User: How can a small protein grip a helical surface where nonpolar side chains lie among charged ones, many of them arginines? The target is a restriction endonuclease from Actinomycetes, possibly a single domain, and the design is a 65-residue minibinder.

Target: MRPNTHTVLYDPHGYFGAELPLDRVPYERLITAVLSWTDPATLPPHDYEQIALQLTGHARAVATDVRHHTDLLDDKSGPRALAEIILAEAQRRLDASHKGTLACVQNRARLVRALYERLDRLQPAPGDRTA

Starting binder: MSIEEIIEKLERMDIEELEQAKPFVIDIYGPGGDDTDYDEEDYEYYAEMLRLIDRFIREKEREEQ

Advisor: It has to cover the nonpolar groups while leaving the charges either paired or exposed to water. All structures and binding changes here come from computation, not measurement.

User: Does Ala21Ser hurt the binder's binding?

Advisor: Yes, predicted binding weakens. Ala21, in the binder's second helix, only grazes target Leu82, as does serine. A hydroxyl probably suits this nonpolar neighborhood poorly.

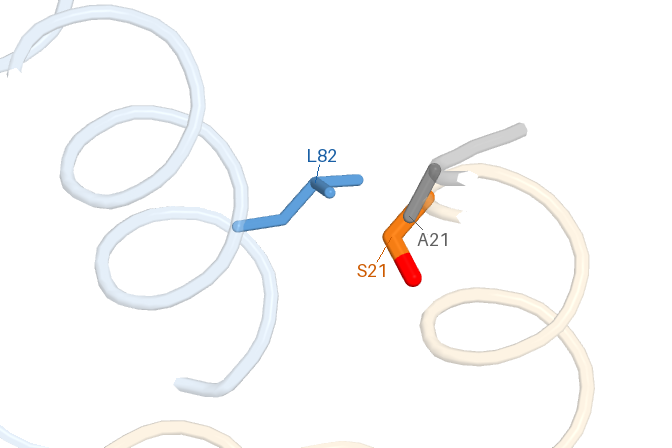
Ala21Ser beside target Leu82, with the old side chain gray, the new one orange and the target blue. Throughout, dashed lines are the polar contacts of just the one model drawn; some don't hold up in repeat predictions, and the text doesn't count them.

User: Describe the binding consequence of Asp37Glu.

Advisor: None, as predicted. Asp37, in a binder loop, skims target Ser97, Lys99, Cys104 and Arg108. The longer glutamate forms salt bridges with target Arg93 and Arg108, hydrogen-bonds to Asn107 and rests against Cys104. The cost of shedding water may offset these gains, and the edit is not kept.

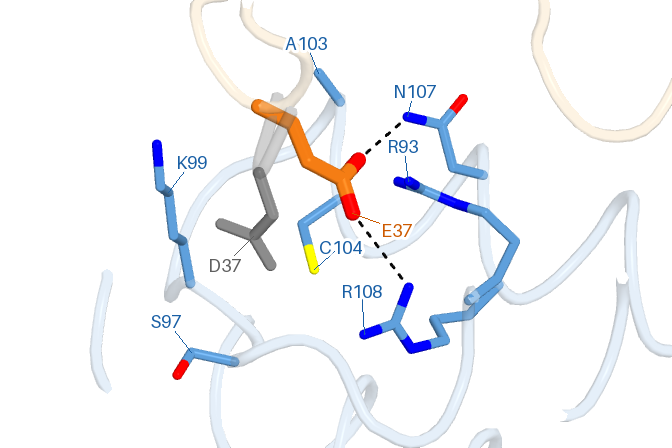
Asp37Glu with target Arg93, Cys104, Asn107 and Arg108.

User: Is Phe24Leu expected to be affinity-enhancing or affinity-reducing?

Advisor: Expected to be reducing. From the binder's second helix, Phe24 lies against target Ile86, Glu89 and Ala114. Leucine loses Glu89, although binder Tyr29 picks up that contact and binder Tyr38 gains a hydrogen bond to target Arg93. The broad ring likely fills this space better.

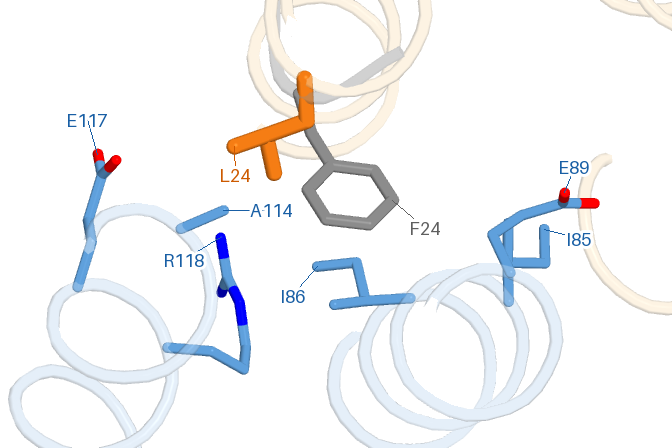
Phe24Leu with target Ile86, Glu89 and Ala114.

User: Does Asp37Thr hurt binding?

Advisor: No, modelled binding is essentially unchanged. Threonine settles against target Cys104, which aspartate only brushes, and backbone hydrogen bonds appear from binder Asp27 and Ile28 to target Arg110 and Asn107, respectively, without evident benefit.

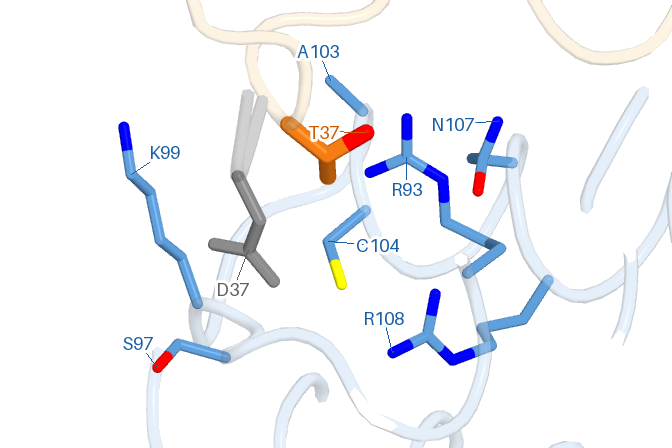
Asp37Thr with target Cys104, Asn107 and Arg108.

User: What is the effect of Asp27Gln?

Advisor: None, by prediction. Asp27, in the binder's second helix, forms a salt bridge with target Arg113. Glutamine instead hydrogen-bonds to target Arg113 and Glu117 and touches Ala114, while binder Gln20 loses its hydrogen bond to target Arg121. A neutral polar partner seems sufficient here.

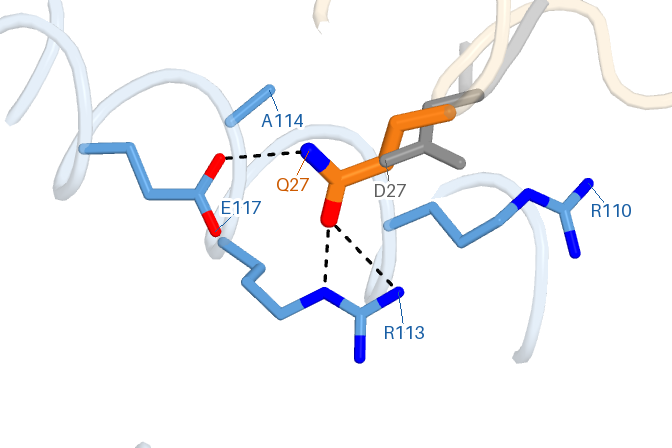
Asp27Gln with target Arg113, Ala114 and Glu117.

User: Should Glu17Ala enhance or reduce affinity?

Advisor: It is expected to reduce it greatly. Glu17, in the binder's second helix, covers target Gly78, Pro79 and Leu82, whereas alanine hardly reaches them. Binder Arg12 also loses target Ala81, and binder Met49 loses target Glu89. Glutamate makes no salt bridge with the target, so its value may lie in its length.

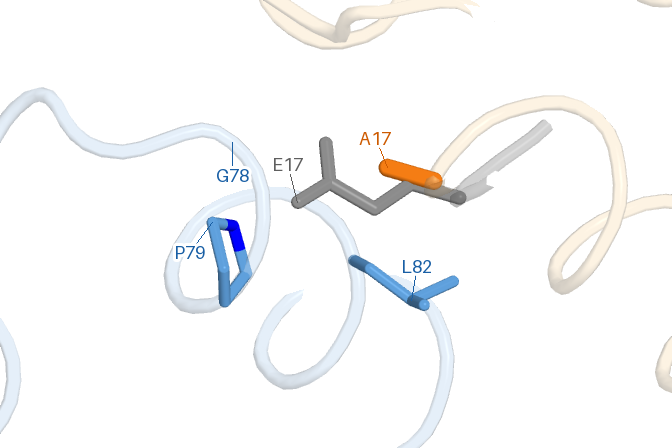
Glu17Ala with target Gly78, Pro79 and Leu82.

User: Does Asp27Tyr hurt binding?

Advisor: Yes, it is predicted to. The salt bridge to target Arg113 disappears, and tyrosine finds no lasting contact. Unlike glutamine, the bulky ring apparently offers no substitute.

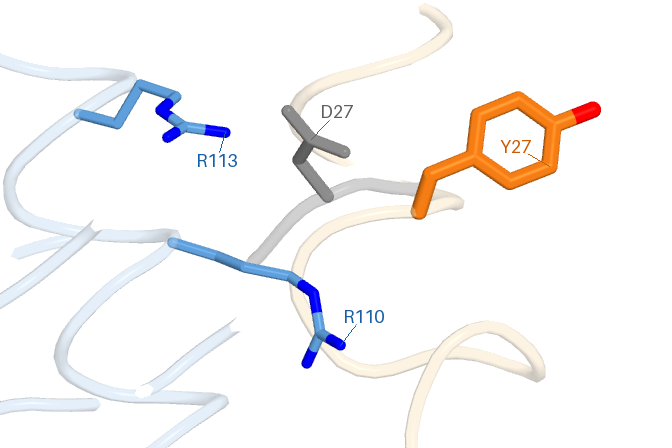
Asp27Tyr with target Arg110 and Arg113.

User: Give me a verdict on the Asp42Arg variant.

Advisor: Decline, in computed binding. Asp42, in the binder's third helix, pairs with target Arg92. Arginine still touches that residue but brings two positive charges together, a likely penalty. Binder Leu10 and Glu17 also lose target Ile85 and Leu82, respectively, and binder Tyr45 loses its hydrogen bond to target Glu89.

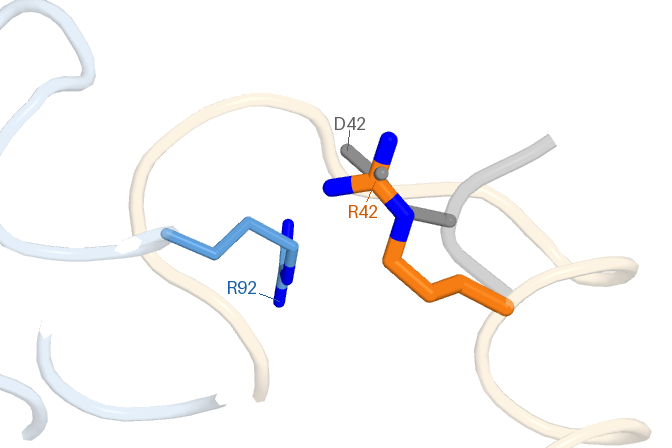
Asp42Arg with target Arg92.

User: Is Asp27Glu expected to be enhancing or reducing?

Advisor: Expected to be neither. Glutamate preserves the salt bridge to target Arg113 and adds contact with Arg110, but approaches the target's negative Glu117. These effects may cancel.

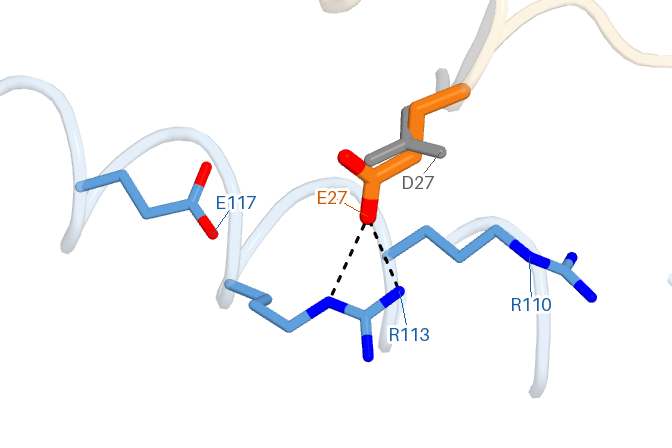
Asp27Glu with target Arg110, Arg113 and Glu117.

User: Does Asp37Ala hurt binding?

Advisor: No, predicted binding holds steady. Alanine trades aspartate's faint contacts for a light touch on target Arg93. Binder Ile28 gains contacts with target Asn107 and Arg110, and binder Tyr29 bonds to the backbone of target Glu89. This loop side chain appears to matter little.

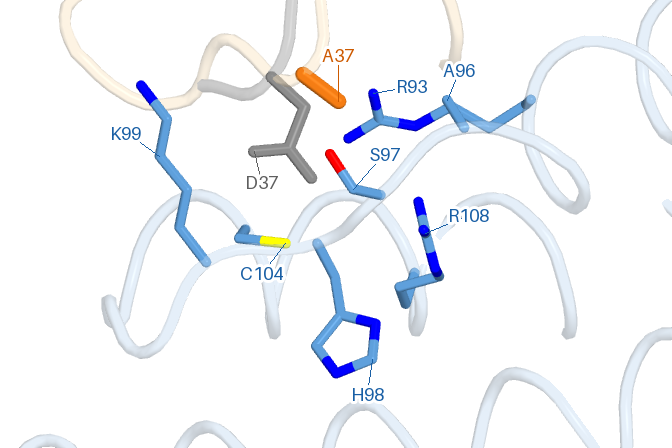
Asp37Ala with target Arg93, Cys104 and Arg108.

User: Sum up Arg12Asp.

Advisor: Decline, according to the prediction. Arg12, in the binder's first helix, hydrogen-bonds to the backbone of target Asp75 and lies along Lys76 and Ala81. Aspartate exchanges all this for a salt bridge with Lys76, which seemingly cannot compensate. The starting binder remains the best design so far.

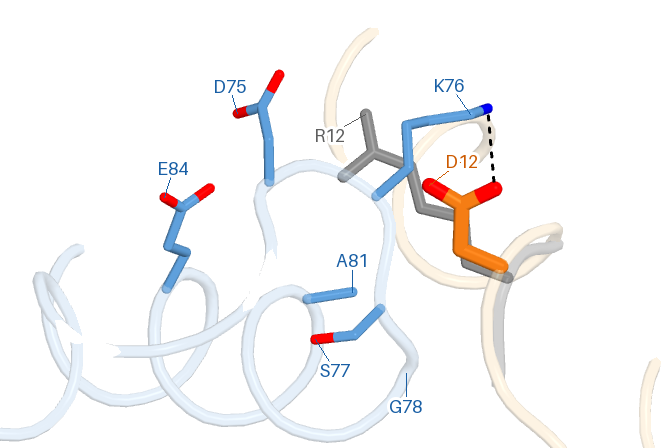
Arg12Asp with target Asp75, Lys76 and Ala81.

User: Is Tyr45His expected to enhance or reduce affinity?

Advisor: Expected to enhance it, making this the best design so far. In the binder's third helix, both rings hydrogen-bond to target Glu89 and sit against Glu89 and Arg92. Binder Met1 loses contact with target Ile85, so the contacts do not explain the gain. His45 is carried forward.

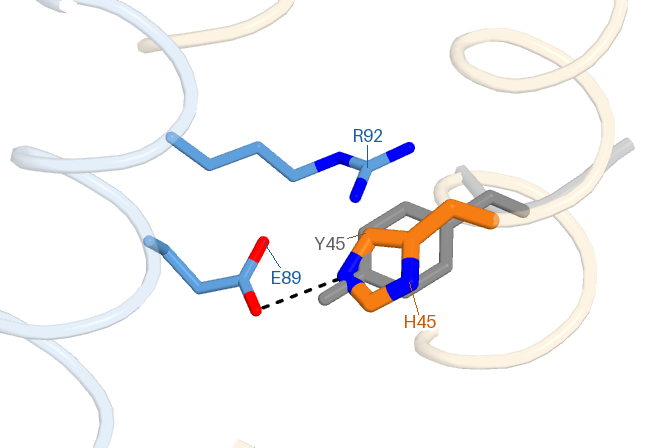
Tyr45His with target Glu89 and Arg92.

User: Does adding Arg12Gln hurt binding?

Advisor: No, computed binding is about the same, and arginine stays. Glutamine gives up target Asp75 and Lys76 but retains Ala81, while binder Ile6 replaces Leu10 against target Ile85. Keeping Ala81, or avoiding a negative charge, may be what separates it from aspartate.

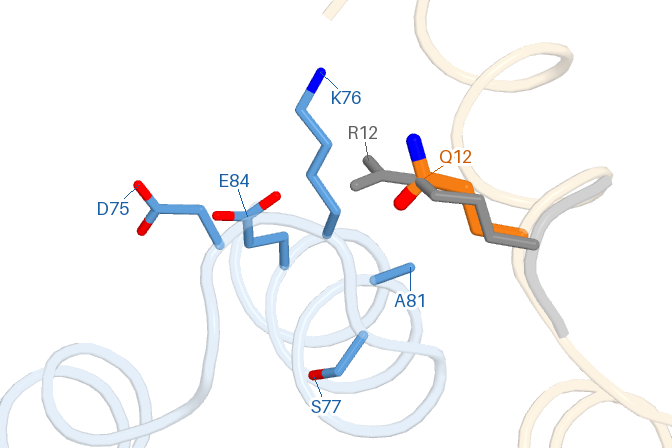
Arg12Gln with target Asp75, Lys76 and Ala81.

User: Describe the consequence of Thr36Gly.

Advisor: None, as modelled. This binder loop residue loses contact with target Ala103 but keeps its backbone hydrogen bond to Lys99, which needs no side chain. Binder Asp27 gains a backbone hydrogen bond to target Arg110. Threonine stays.

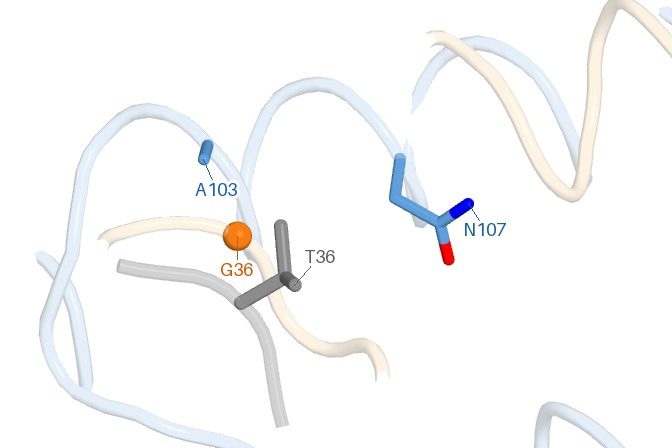
Thr36Gly with target Ala103 and Asn107.

User: Is Ile28Thr expected to be enhancing or reducing?

Advisor: Expected to be neither, so it is not kept. Ile28, in the binder's second helix, touches target Glu89, Arg93 and Leu111. Threonine retains only Leu111 and the backbone hydrogen bond to Arg93. Binder Tyr29 loses its hydrogen bond to target Glu89, but binder Phe24 now reaches target Leu111, perhaps compensating.

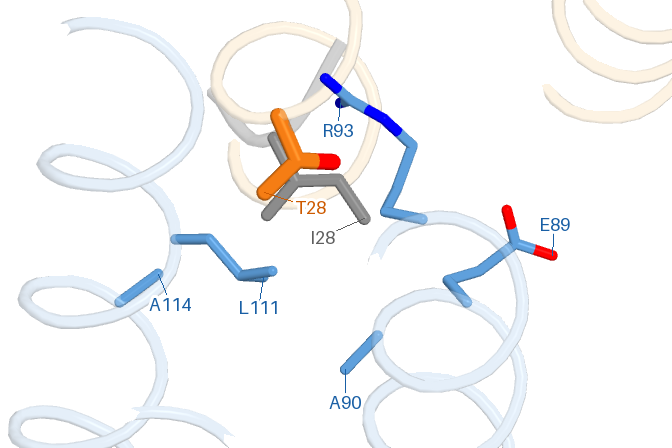
Ile28Thr with target Glu89, Arg93 and Leu111.

User: Does Ala21Leu hurt binding?

Advisor: No, it is predicted to help, and it is kept. Where alanine scarcely reaches target Leu82, leucine nestles against both Leu82 and Ile85, though binder Met13 loses the latter. Together with the serine result, this suggests that the position rewards nonpolar bulk.

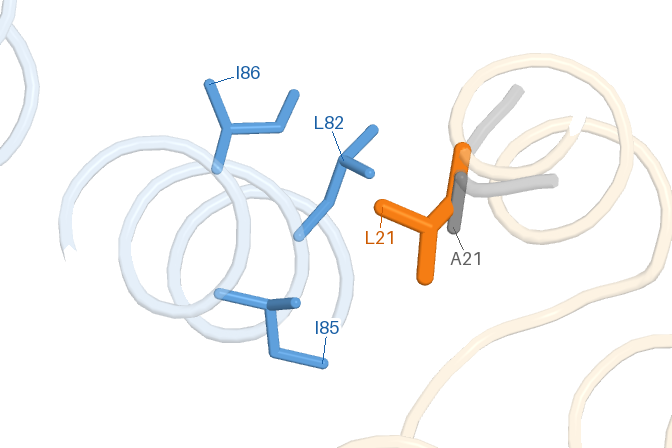
Ala21Leu with target Leu82, Ile85 and Ile86.

User: Which design is best overall?

Advisor: Ala21Leu+Tyr45His, which has a confidently modelled interface and better predicted binding than the start.

Final binder: MSIEEIIEKLERMDIEELEQLKPFVIDIYGPGGDDTDYDEEDYEHYAEMLRLIDRFIREKEREEQ

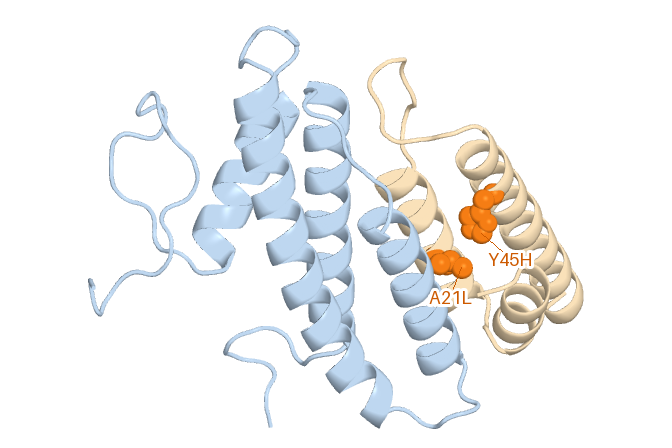
The final complex, with the target pale blue, the binder pale orange and the Ala21Leu+Tyr45His side chains as orange spheres.

User: What does this target want from a binder?

Advisor: The predictions favor covering the target's nonpolar stretch of Pro79, Leu82, Ile85 and Ile86. On the binder, that means the reach of Glu17, the nonpolar bulk of Leu21 and the aromatic ring of Phe24.

Around that patch, they favor polar partners: an acid at binder position 42 for target Arg92, histidine over tyrosine at 45 beside target Glu89, and aspartate, glutamate or glutamine at 27 for target Arg113. Binder position 12 accepts arginine or glutamine against target Ala81, while positions 28, 36 and 37 tolerate the substitutions tried.

They argue against shrinking binder positions 17 or 24, and against serine at 21, tyrosine at 27, aspartate at 12 or arginine at 42. They also caution against choosing an edit for its salt bridges alone, since the new ones at 12 and 37 bring no predicted gain.